# Mutating a nanobody against a PLAT domain

## The starting design on its target

The starting design was a 122-residue nanobody directed at a PLAT domain-containing protein from Neognathae, a group of birds. All structures were computed, as was every verdict on whether a change strengthened, weakened or maintained binding; nothing was measured. Residues are numbered sequentially along each chain, without an antibody numbering scheme.

Target sequence, possibly a single domain of the protein: MPTAARSFLVTLYTGSRWNAGTKVEVFLQLIGQHGRSKFRCLWHQPSPAFQRGSIDCFLITTTRKLGDIRSFRVRLNNDGKSPTWFLSRAEVEDISTRKAWFFLCRKWLFLDENIEAAFKIFLPPLGYT

Starting nanobody: QVQLQESGGGLVQAGGSLRLSCAVSGSSVSSYNMGWYRQAPGKQREFVASIYTQGVTAYRDSVKGRFTISRDNAKNTVYLQMNSLKPEDTAVYYCNAWPGLGSDGRRGPDYWGQGTQVTVSS

Computed backbone of the complex, before any changes:
Amino acid sequence: MPTAARSFLVTLYTGSRWNAGTKVEVFLQLIGQHGRSKFRCLWHQPSPAFQRGSIDCFLITTTRKLGDIRSFRVRLNNDGKSPTWFLSRAEVEDISTRKAWFFLCRKWLFLDENIEAAFKIFLPPLGYT
Amino acid sequence: QVQLQESGGGLVQAGGSLRLSCAVSGSSVSSYNMGWYRQAPGKQREFVASIYTQGVTAYRDSVKGRFTISRDNAKNTVYLQMNSLKPEDTAVYYCNAWPGLGSDGRRGPDYWGQGTQVTVSS
Repeated sequence: MPTAARSFLVTLYTGSRWNAGTKVEVFLQLIGQHGRSKFRCLWHQPSPAFQRGSIDCFLITTTRKLGDIRSFRVRLNNDGKSPTWFLSRAEVEDISTRKAWFFLCRKWLFLDENIEAAFKIFLPPLGYT
Repeated sequence: QVQLQESGGGLVQAGGSLRLSCAVSGSSVSSYNMGWYRQAPGKQREFVASIYTQGVTAYRDSVKGRFTISRDNAKNTVYLQMNSLKPEDTAVYYCNAWPGLGSDGRRGPDYWGQGTQVTVSS
């Protein structure tokens, strides 16, 4: 049953401050109550990710053993020029359950950072029209 | 006030195809994450497919490769193309729209359609 992997939508909001973006590779690991994902390099085309003021979404698939998300870890590839990235906020959503976590970062990230969830968002109620 | 109306369900033999539509009124489809869920009698509603405002799509493992979700902003409609249908796909299929989080972490309400029946005979 290895196909029971869970998928998470990770949305990362780069701030609009001067030089907030980054051109180096960004790696992200989800850290849950019961486990953590592998690091995944975050990139997309045709436009580069993590430009100043950008909103970037990534689908990260992992095993079902993470549980509730507690934090994520970010590593920036070190190009020898002290790379930084101003992350304004982030969201992580478990696609199957729509359980989500909000991350109020508002700081410059350097090389290797752990960002804790600010709070869990309630699952939306089942609605009928 | 957002309203969702599903269509395109019906009876089909195993191996066949159906295309479900979800027409959105009262707002632009591009403002919402959109998804398809299904519910068979006596079972919990389960995720089938989603398409997010940024264009990312996701699928339940058992439908990956057979189903395709897409969005047509000009027609304000989301589609679920269902190929190679199996009896296990028999269910009521529901369209769902939900907004992303605001800058304060608040989420607006979800909207659901009334559902369309898909029946796959062997």

The nanobody lay against the target's strands and neighboring loops. In CDR2, Tyr52, Gln54, Val56 and Ala58 covered a largely nonpolar patch formed by target Leu9, Cys57, Leu59 and Ile95. CDR3 met a more charged surface: its Arg107 paired with target Glu93, its Asn96, Trp98 and Asp110 gathered around target Arg98, and its Leu101 rested on target Glu91 and Ile121. From the framework, Tyr37 hydrogen-bonded to target Arg98, while Arg45, Phe47 and Trp112 added packing.

Each mutant was made from, and compared with, the best design so far, called the working design. Mutations always refer to the nanobody.

## Charged, aromatic and peripheral contacts

D110Y, in CDR3, caused a large decrease in predicted affinity. Asp110 had formed a salt bridge with target Arg98, which a neutral tyrosine cannot reproduce. The mutant could not be placed reliably on the target, so its contacts were unknown, but the missing charge was a likely cause.

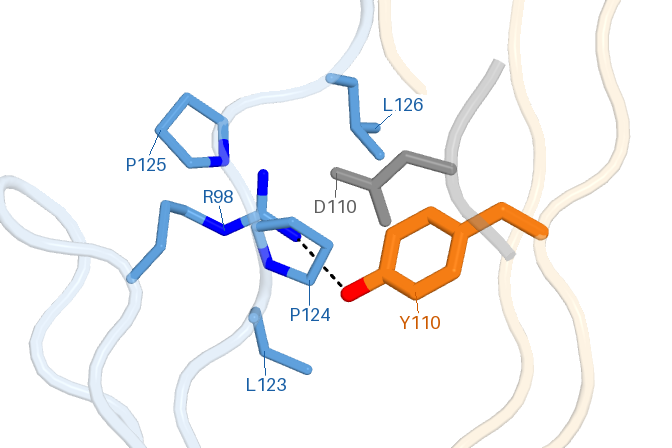
D110Y near target Arg98 and Leu123 to Leu126, with the old side chain in gray, the new one in orange and target residues in blue. Each close-up shows one of several predicted models, with close polar atoms joined by dashes; only those that persist from model to model count as bonds in the text.

With Y52N, in CDR2, predicted affinity also fell sharply. Tyr52 had done two jobs, packing against target Leu9 and Ile95 and hydrogen-bonding to target Glu93. No dependable binding mode emerged for the mutant. Asparagine can form hydrogen bonds, but probably lacked the reach and nonpolar surface to replace the ring.

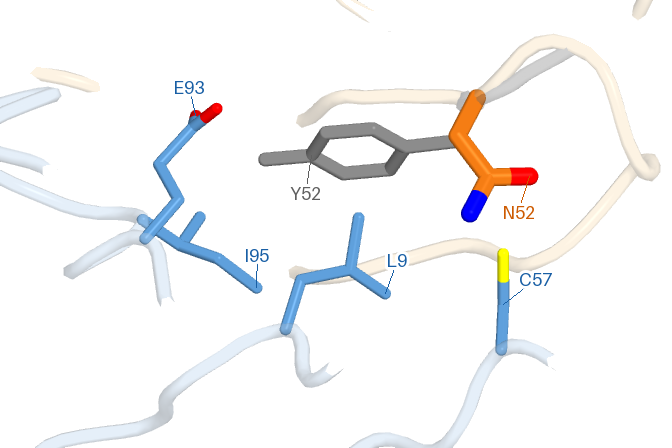
Y52N laid onto the earlier design's pose, with target Leu9, Cys57, Glu93 and Ile95.

D104I, in CDR3, increased predicted affinity and became the working design. Both the old and the new side chain only grazed target Phe102 and Phe119, so the contacts did not explain the gain. A nonpolar residue may simply have suited these aromatic neighbors better than a carboxylate, which prefers to stay in water.

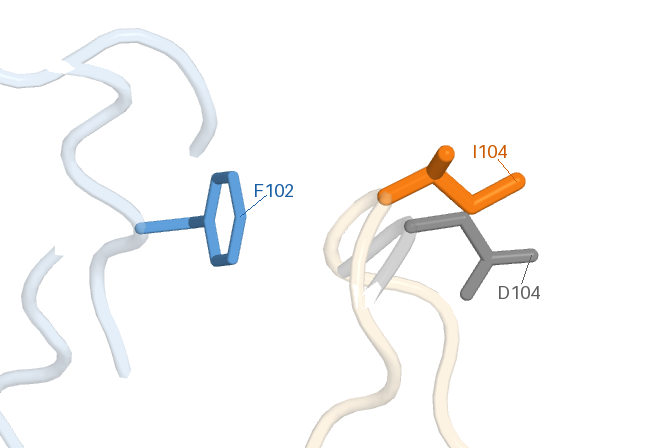
D104I beside target Phe102.

## Around CDR3 positions 107 and 108

Combining Y52T, S103D and R107K lowered predicted affinity greatly. Threonine removed the Tyr52 ring, and aspartate put a charge where Ser103 had brushed target Arg89 and Phe102. Lysine kept the charge of Arg107 but not its flat guanidinium group. With the mutant's position uncertain and the changes made together, none could be singled out.

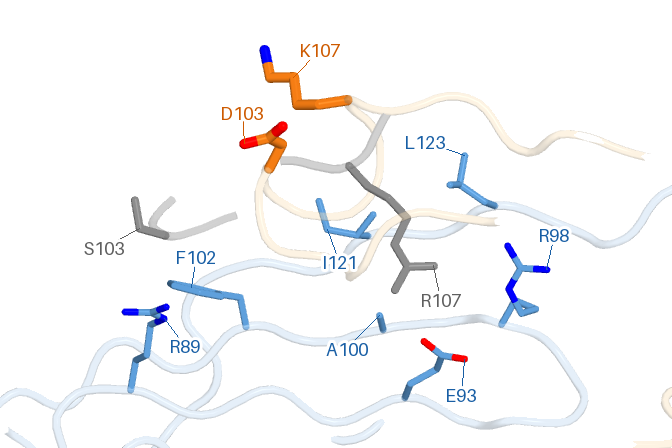
R107K and S103D laid onto the earlier design's pose, among target residues including Arg89, Glu93, Arg98 and Phe102.

R107F on its own produced a steep drop in predicted affinity. Arg107 had made a salt bridge with target Glu93 and packed against target Ile121 and Leu123, although it also lay near the like charge of target Arg98. Phenylalanine offered nonpolar surface but no partner for the glutamate, and the complex was no longer modelled convincingly. The salt bridge apparently outweighed any repulsion.

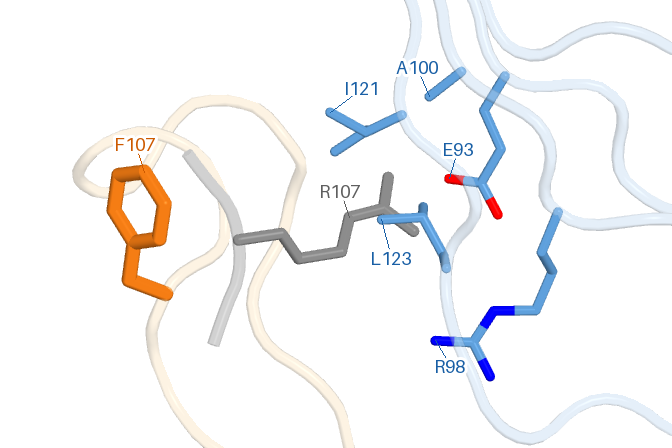
R107F with target Glu93, Arg98, Ala100, Ile121 and Leu123.

At the next position, G108L decreased predicted affinity by a wide margin. Gly108 had no consistent contact with the target, and the mutant gave no trustworthy complex, so contacts offered no explanation. Glycine permits backbone angles that leucine disfavors, and CDR3 may have needed them to present Arg107 and Asp110.

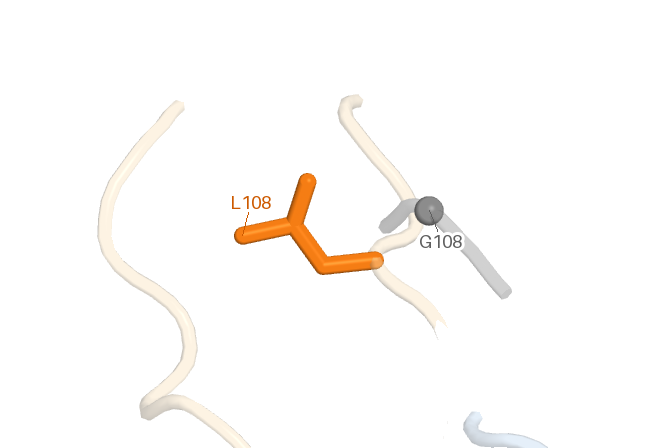
G108L, with no target residue close enough to be drawn.

## CDR2 and the base of CDR3

A mutant carrying Y52H, V56I and I104D had far lower predicted affinity, and its placement remained unresolved. Histidine put a smaller, more polar ring at position 52. Isoleucine enlarged Val56, which had rested on target Leu9 and Cys57, and I104D reversed the earlier gain. Any of these could have contributed.

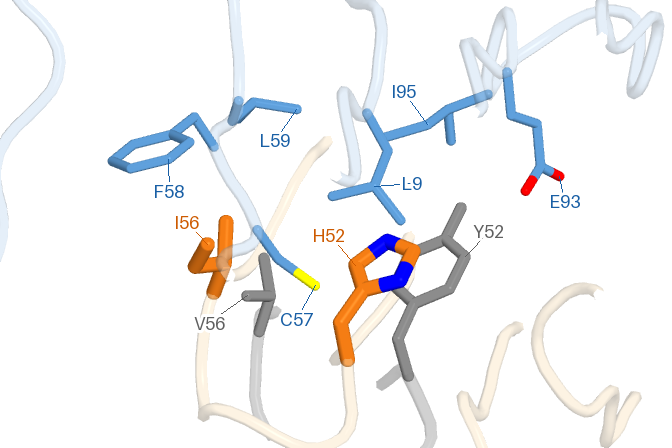
Y52H and V56I near target Leu9, Cys57, Leu59, Glu93 and Ile95.

N96Q, at the base of CDR3, cut predicted affinity severely. Asn96 had hydrogen-bonded to target Arg98. Glutamine carries the same amide one methylene farther out, yet no reliable complex was obtained. The exact placement of that amide may have mattered.

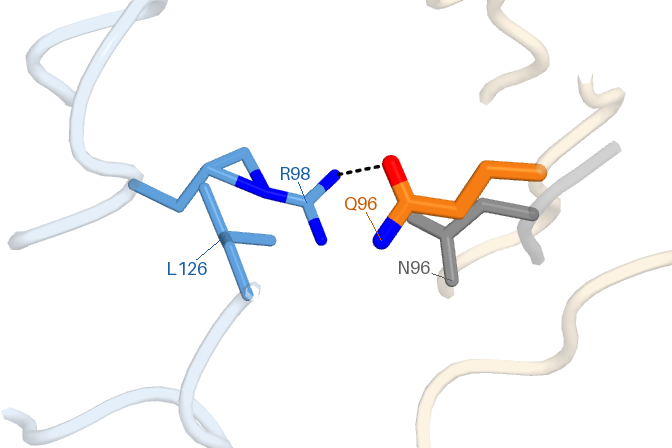
N96Q with target Arg98 and Leu126.

Predicted affinity was likewise much reduced by A58L in CDR2. The methyl group of Ala58 had already reached target Leu59 and Ile95. Leucine matched that patch chemically but probably needed more room than was available, although the mutant's model was too uncertain to demonstrate a clash.

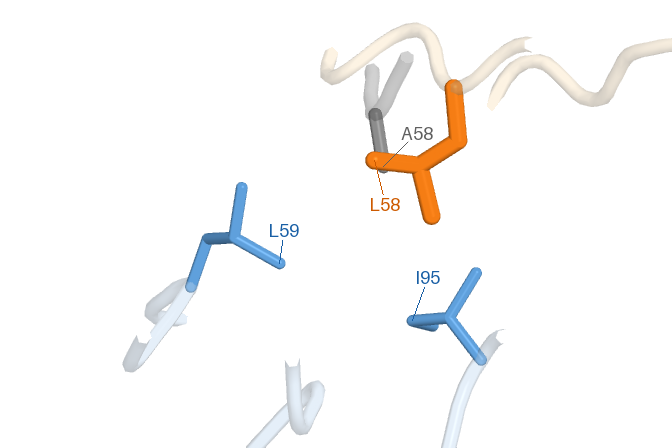
A58L beside target Leu59 and Ile95.

N96R brought another large decrease in predicted affinity, without a well-defined binding mode. The mutation replaced a hydrogen-bond partner of target Arg98 with a second positive side chain. Arginine is a poor acceptor, and repulsion may have added to the cost of losing the asparagine.

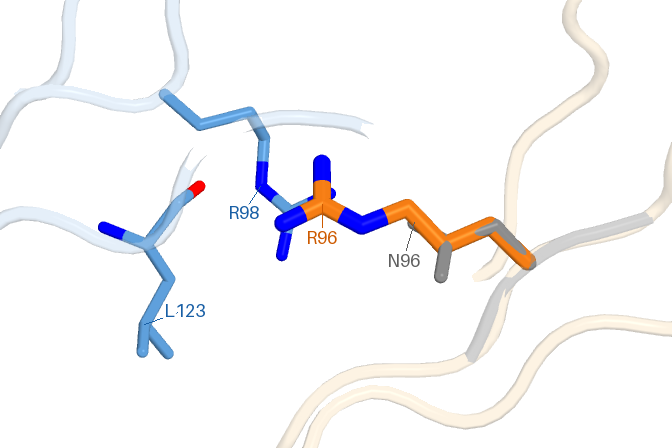
N96R laid onto the earlier design's pose, with target Arg98 and Leu123.

Together, Y52R, L101D and S103P sent predicted affinity far below that of the working design. They put a charge in place of the Tyr52 ring, introduced a carboxylate where Leu101 had lain against target Glu91 and Ile121, and restricted the CDR3 backbone with proline. Each was a plausible liability, but the mutant could not be positioned well enough to distinguish them.

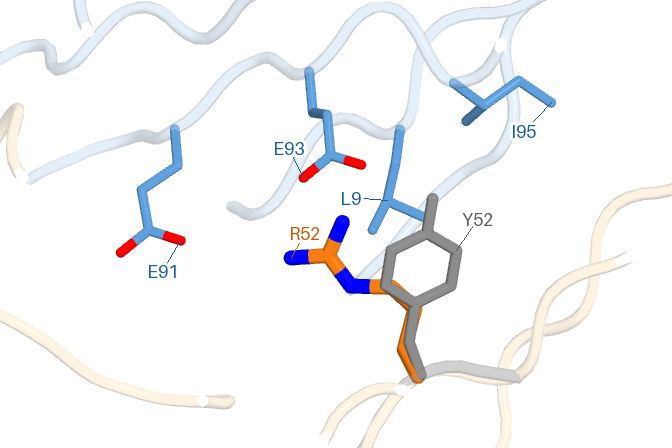
Y52R laid onto the earlier design's pose, with target Leu9, Glu91, Glu93 and Ile95.

## CDR3 positions 98 to 101

G100R raised predicted affinity and joined D104I in the working design. Gly100 had made no lasting contact, whereas the arginine lightly touched target Tyr13 and Ile55. So faint a contact hardly accounted for the improvement, and a change in the loop's preferred shape was another possibility.

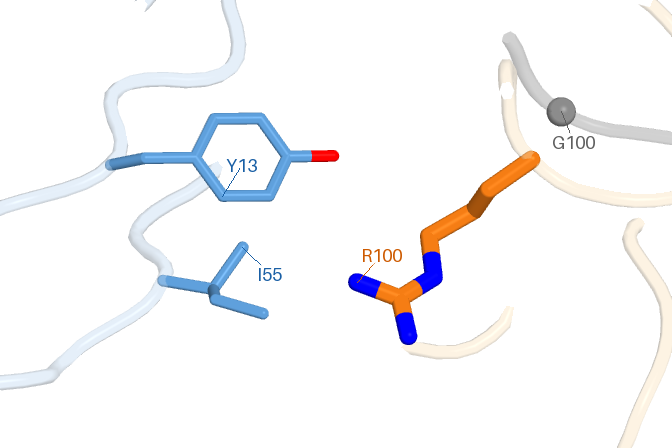
G100R near target Tyr13 and Ile55.

L101G decreased predicted affinity markedly. It removed the side chain that had packed against target Glu91 and Ile121, and no credible arrangement of the partners was found. In this sequence context, apparently, nothing compensated for the lost packing.

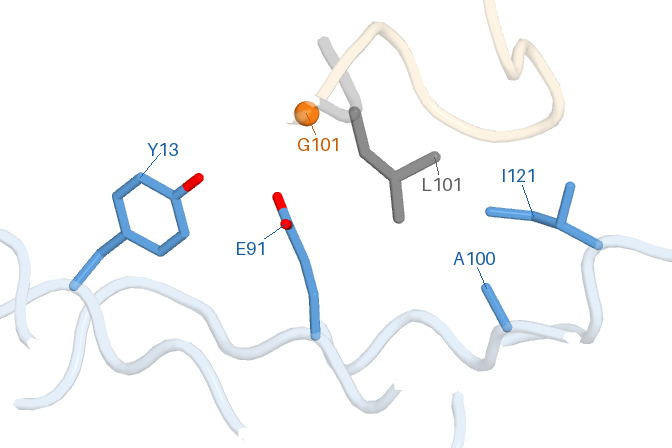
L101G laid onto the earlier design's pose, with target Tyr13, Glu91, Ala100 and Ile121.

W98E led to a heavy loss of predicted affinity and an ill-defined complex. The nanobody's Trp98 had packed against target Arg98. A glutamate might seem a natural partner for that arginine, but it gave up the broad aromatic face and would have brought negative charge near target Glu93.

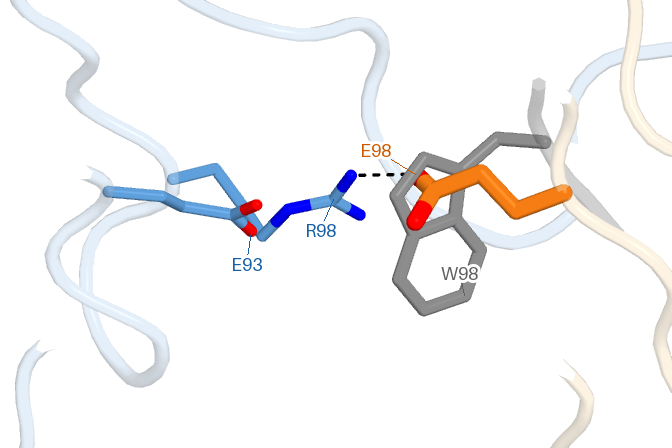
W98E with target Glu93 and Arg98.

## Around target Glu93 and Arg98

Y52F lowered predicted affinity, though less than Y52N had. Phenylalanine still packed against target Leu9 and Ile95, but the hydrogen bond to target Glu93 disappeared, as did the contact between nanobody Ala58 and target Ile95. The comparison suggested that the ring supplied much of this position's value and that the hydroxyl added to it in this design.

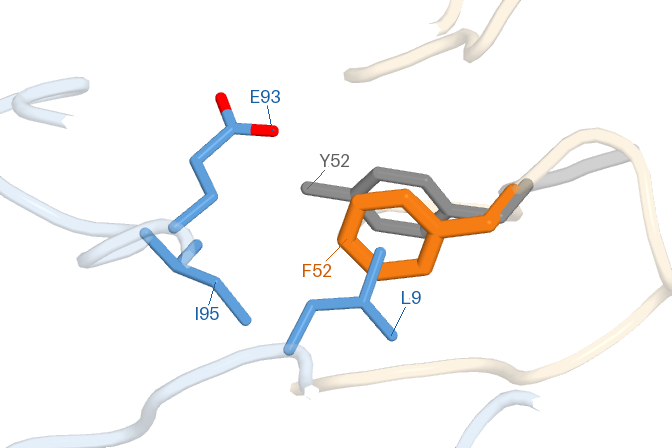
Y52F with target Leu9, Glu93 and Ile95.

Predicted affinity also decreased with N96Y. The tyrosine packed against target Pro124 instead of hydrogen-bonding to target Arg98, and the nanobody shifted. Its Phe47, Trp98 and Arg100 gained packing on target Arg98, Leu123 and Ile55, respectively, and its Arg107 was no longer close to target Arg98. However, nanobody Tyr52 lost target Ile95, and Ala58 lost target Leu59. The new contacts evidently did not repay these losses. Because tyrosine cost less than the smaller glutamine, bulk alone could not explain the preference for asparagine.

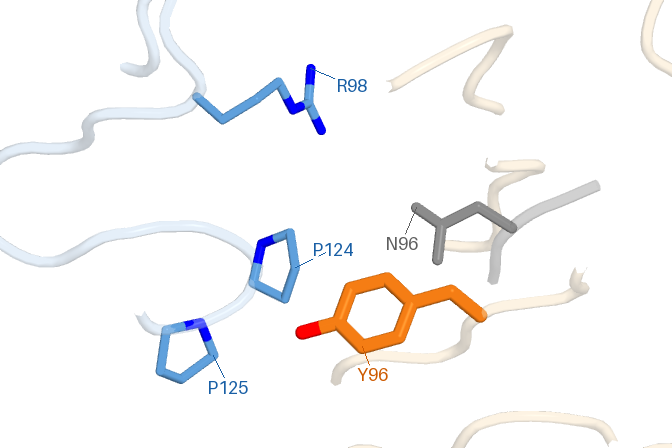
N96Y near target Arg98, Pro124 and Pro125.

The combination of T53L, W98Y and L101G gave a large increase in predicted affinity and became the working design. In CDR2, Thr53 had made no regular contact, whereas Leu53 packed against target Ile55 and Cys57. Tyr98 kept an aromatic ring on target Arg98 while also packing against target Glu93 and hydrogen-bonding to it. Gly101 exchanged side-chain packing for backbone hydrogen bonds to target Tyr13 and Glu91.

Neighboring nanobody residues adjusted. Tyr52 gained packing on target Cys57 but gave up its hydrogen bond to target Glu93. Gln54 traded packing on target Cys57 for packing and a hydrogen bond with target His44, and Val56 left target Leu9. Since L101G alone had been damaging, its effect appeared to depend on its companions, which may have let the backbone settle against the target. This mutant could not apportion the credit.

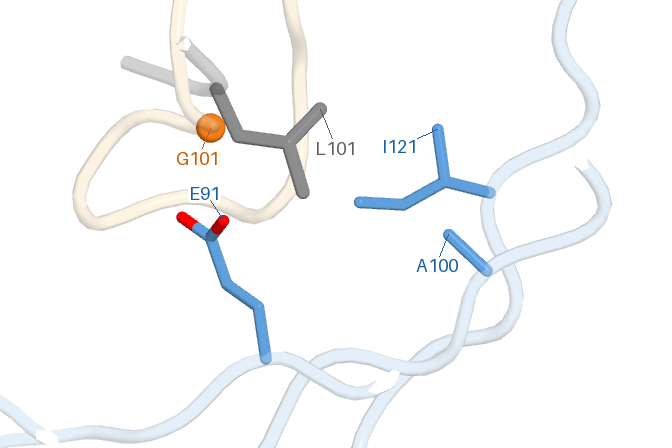
L101G with target Glu91, Ala100 and Ile121.

The reversion Y98W decreased predicted affinity, and Tyr98 was kept. Tryptophan still packed against target Arg98 but lost both the hydrogen bond and the packing with target Glu93. This isolated a contribution from Tyr98 in the new background, most likely its ability to engage both charged residues at once.

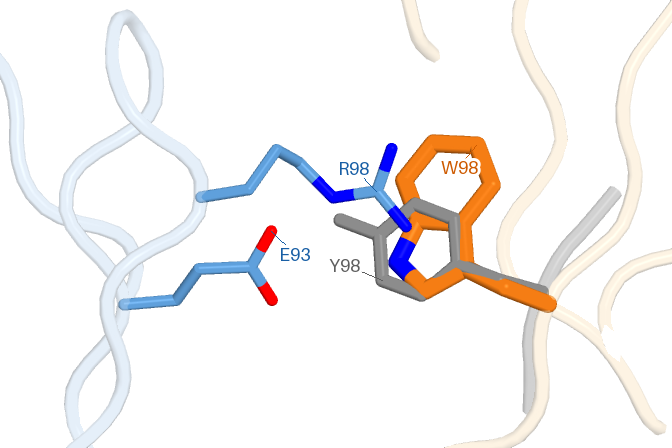
Y98W with target Glu93 and Arg98.

## What the target asked of a binder

The best design overall carried T53L, W98Y, G100R, L101G and D104I. Its interface was modelled with confidence, and its predicted affinity was far above that of the starting nanobody.

Final nanobody: QVQLQESGGGLVQAGGSLRLSCAVSGSSVSSYNMGWYRQAPGKQREFVASIYLQGVTAYRDSVKGRFTISRDNAKNTVYLQMNSLKPEDTAVYYCNAYPRGGSIGRRGPDYWGQGTQVTVSS

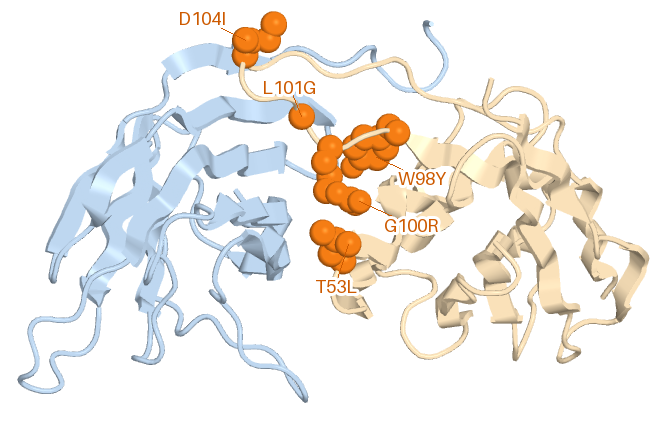
The final complex, with the target in pale blue, the nanobody in pale orange and the side chains that differ from the start as orange spheres.

On the target's nonpolar patch of Leu9, Ile55, Cys57, Leu59 and Ile95, the predictions favored closely fitted CDR2 side chains: tyrosine at 52, a small alanine at 58 and, as part of a combination, leucine at 53. Nanobody Gln54 secured the edge through hydrogen bonds to target His44 and the backbone of target Ile55 and Cys57. Framework Phe47 covered target Ile95, while Tyr37 and Trp112 finished against target Leu126.

On the charged surface, the predictions favored complementary CDR3 residues. Arg107 paired with target Glu91 and Glu93, Asp110 paired with target Arg98, and Tyr98 spanned target Glu93 and Arg98. Glycine at 101 offered backbone hydrogen bonds, but was favored only alongside Leu53 and Tyr98. Arg100 and Ile104 were preferred at the periphery, for less certain reasons.

The predictions argued against removing the charges at nanobody positions 107 and 110, giving up the aromatic rings at 52 and 98, or placing leucine at 58. They also favored leaving Asn96 and Gly108 alone, although neither was among the main contacts of the final complex.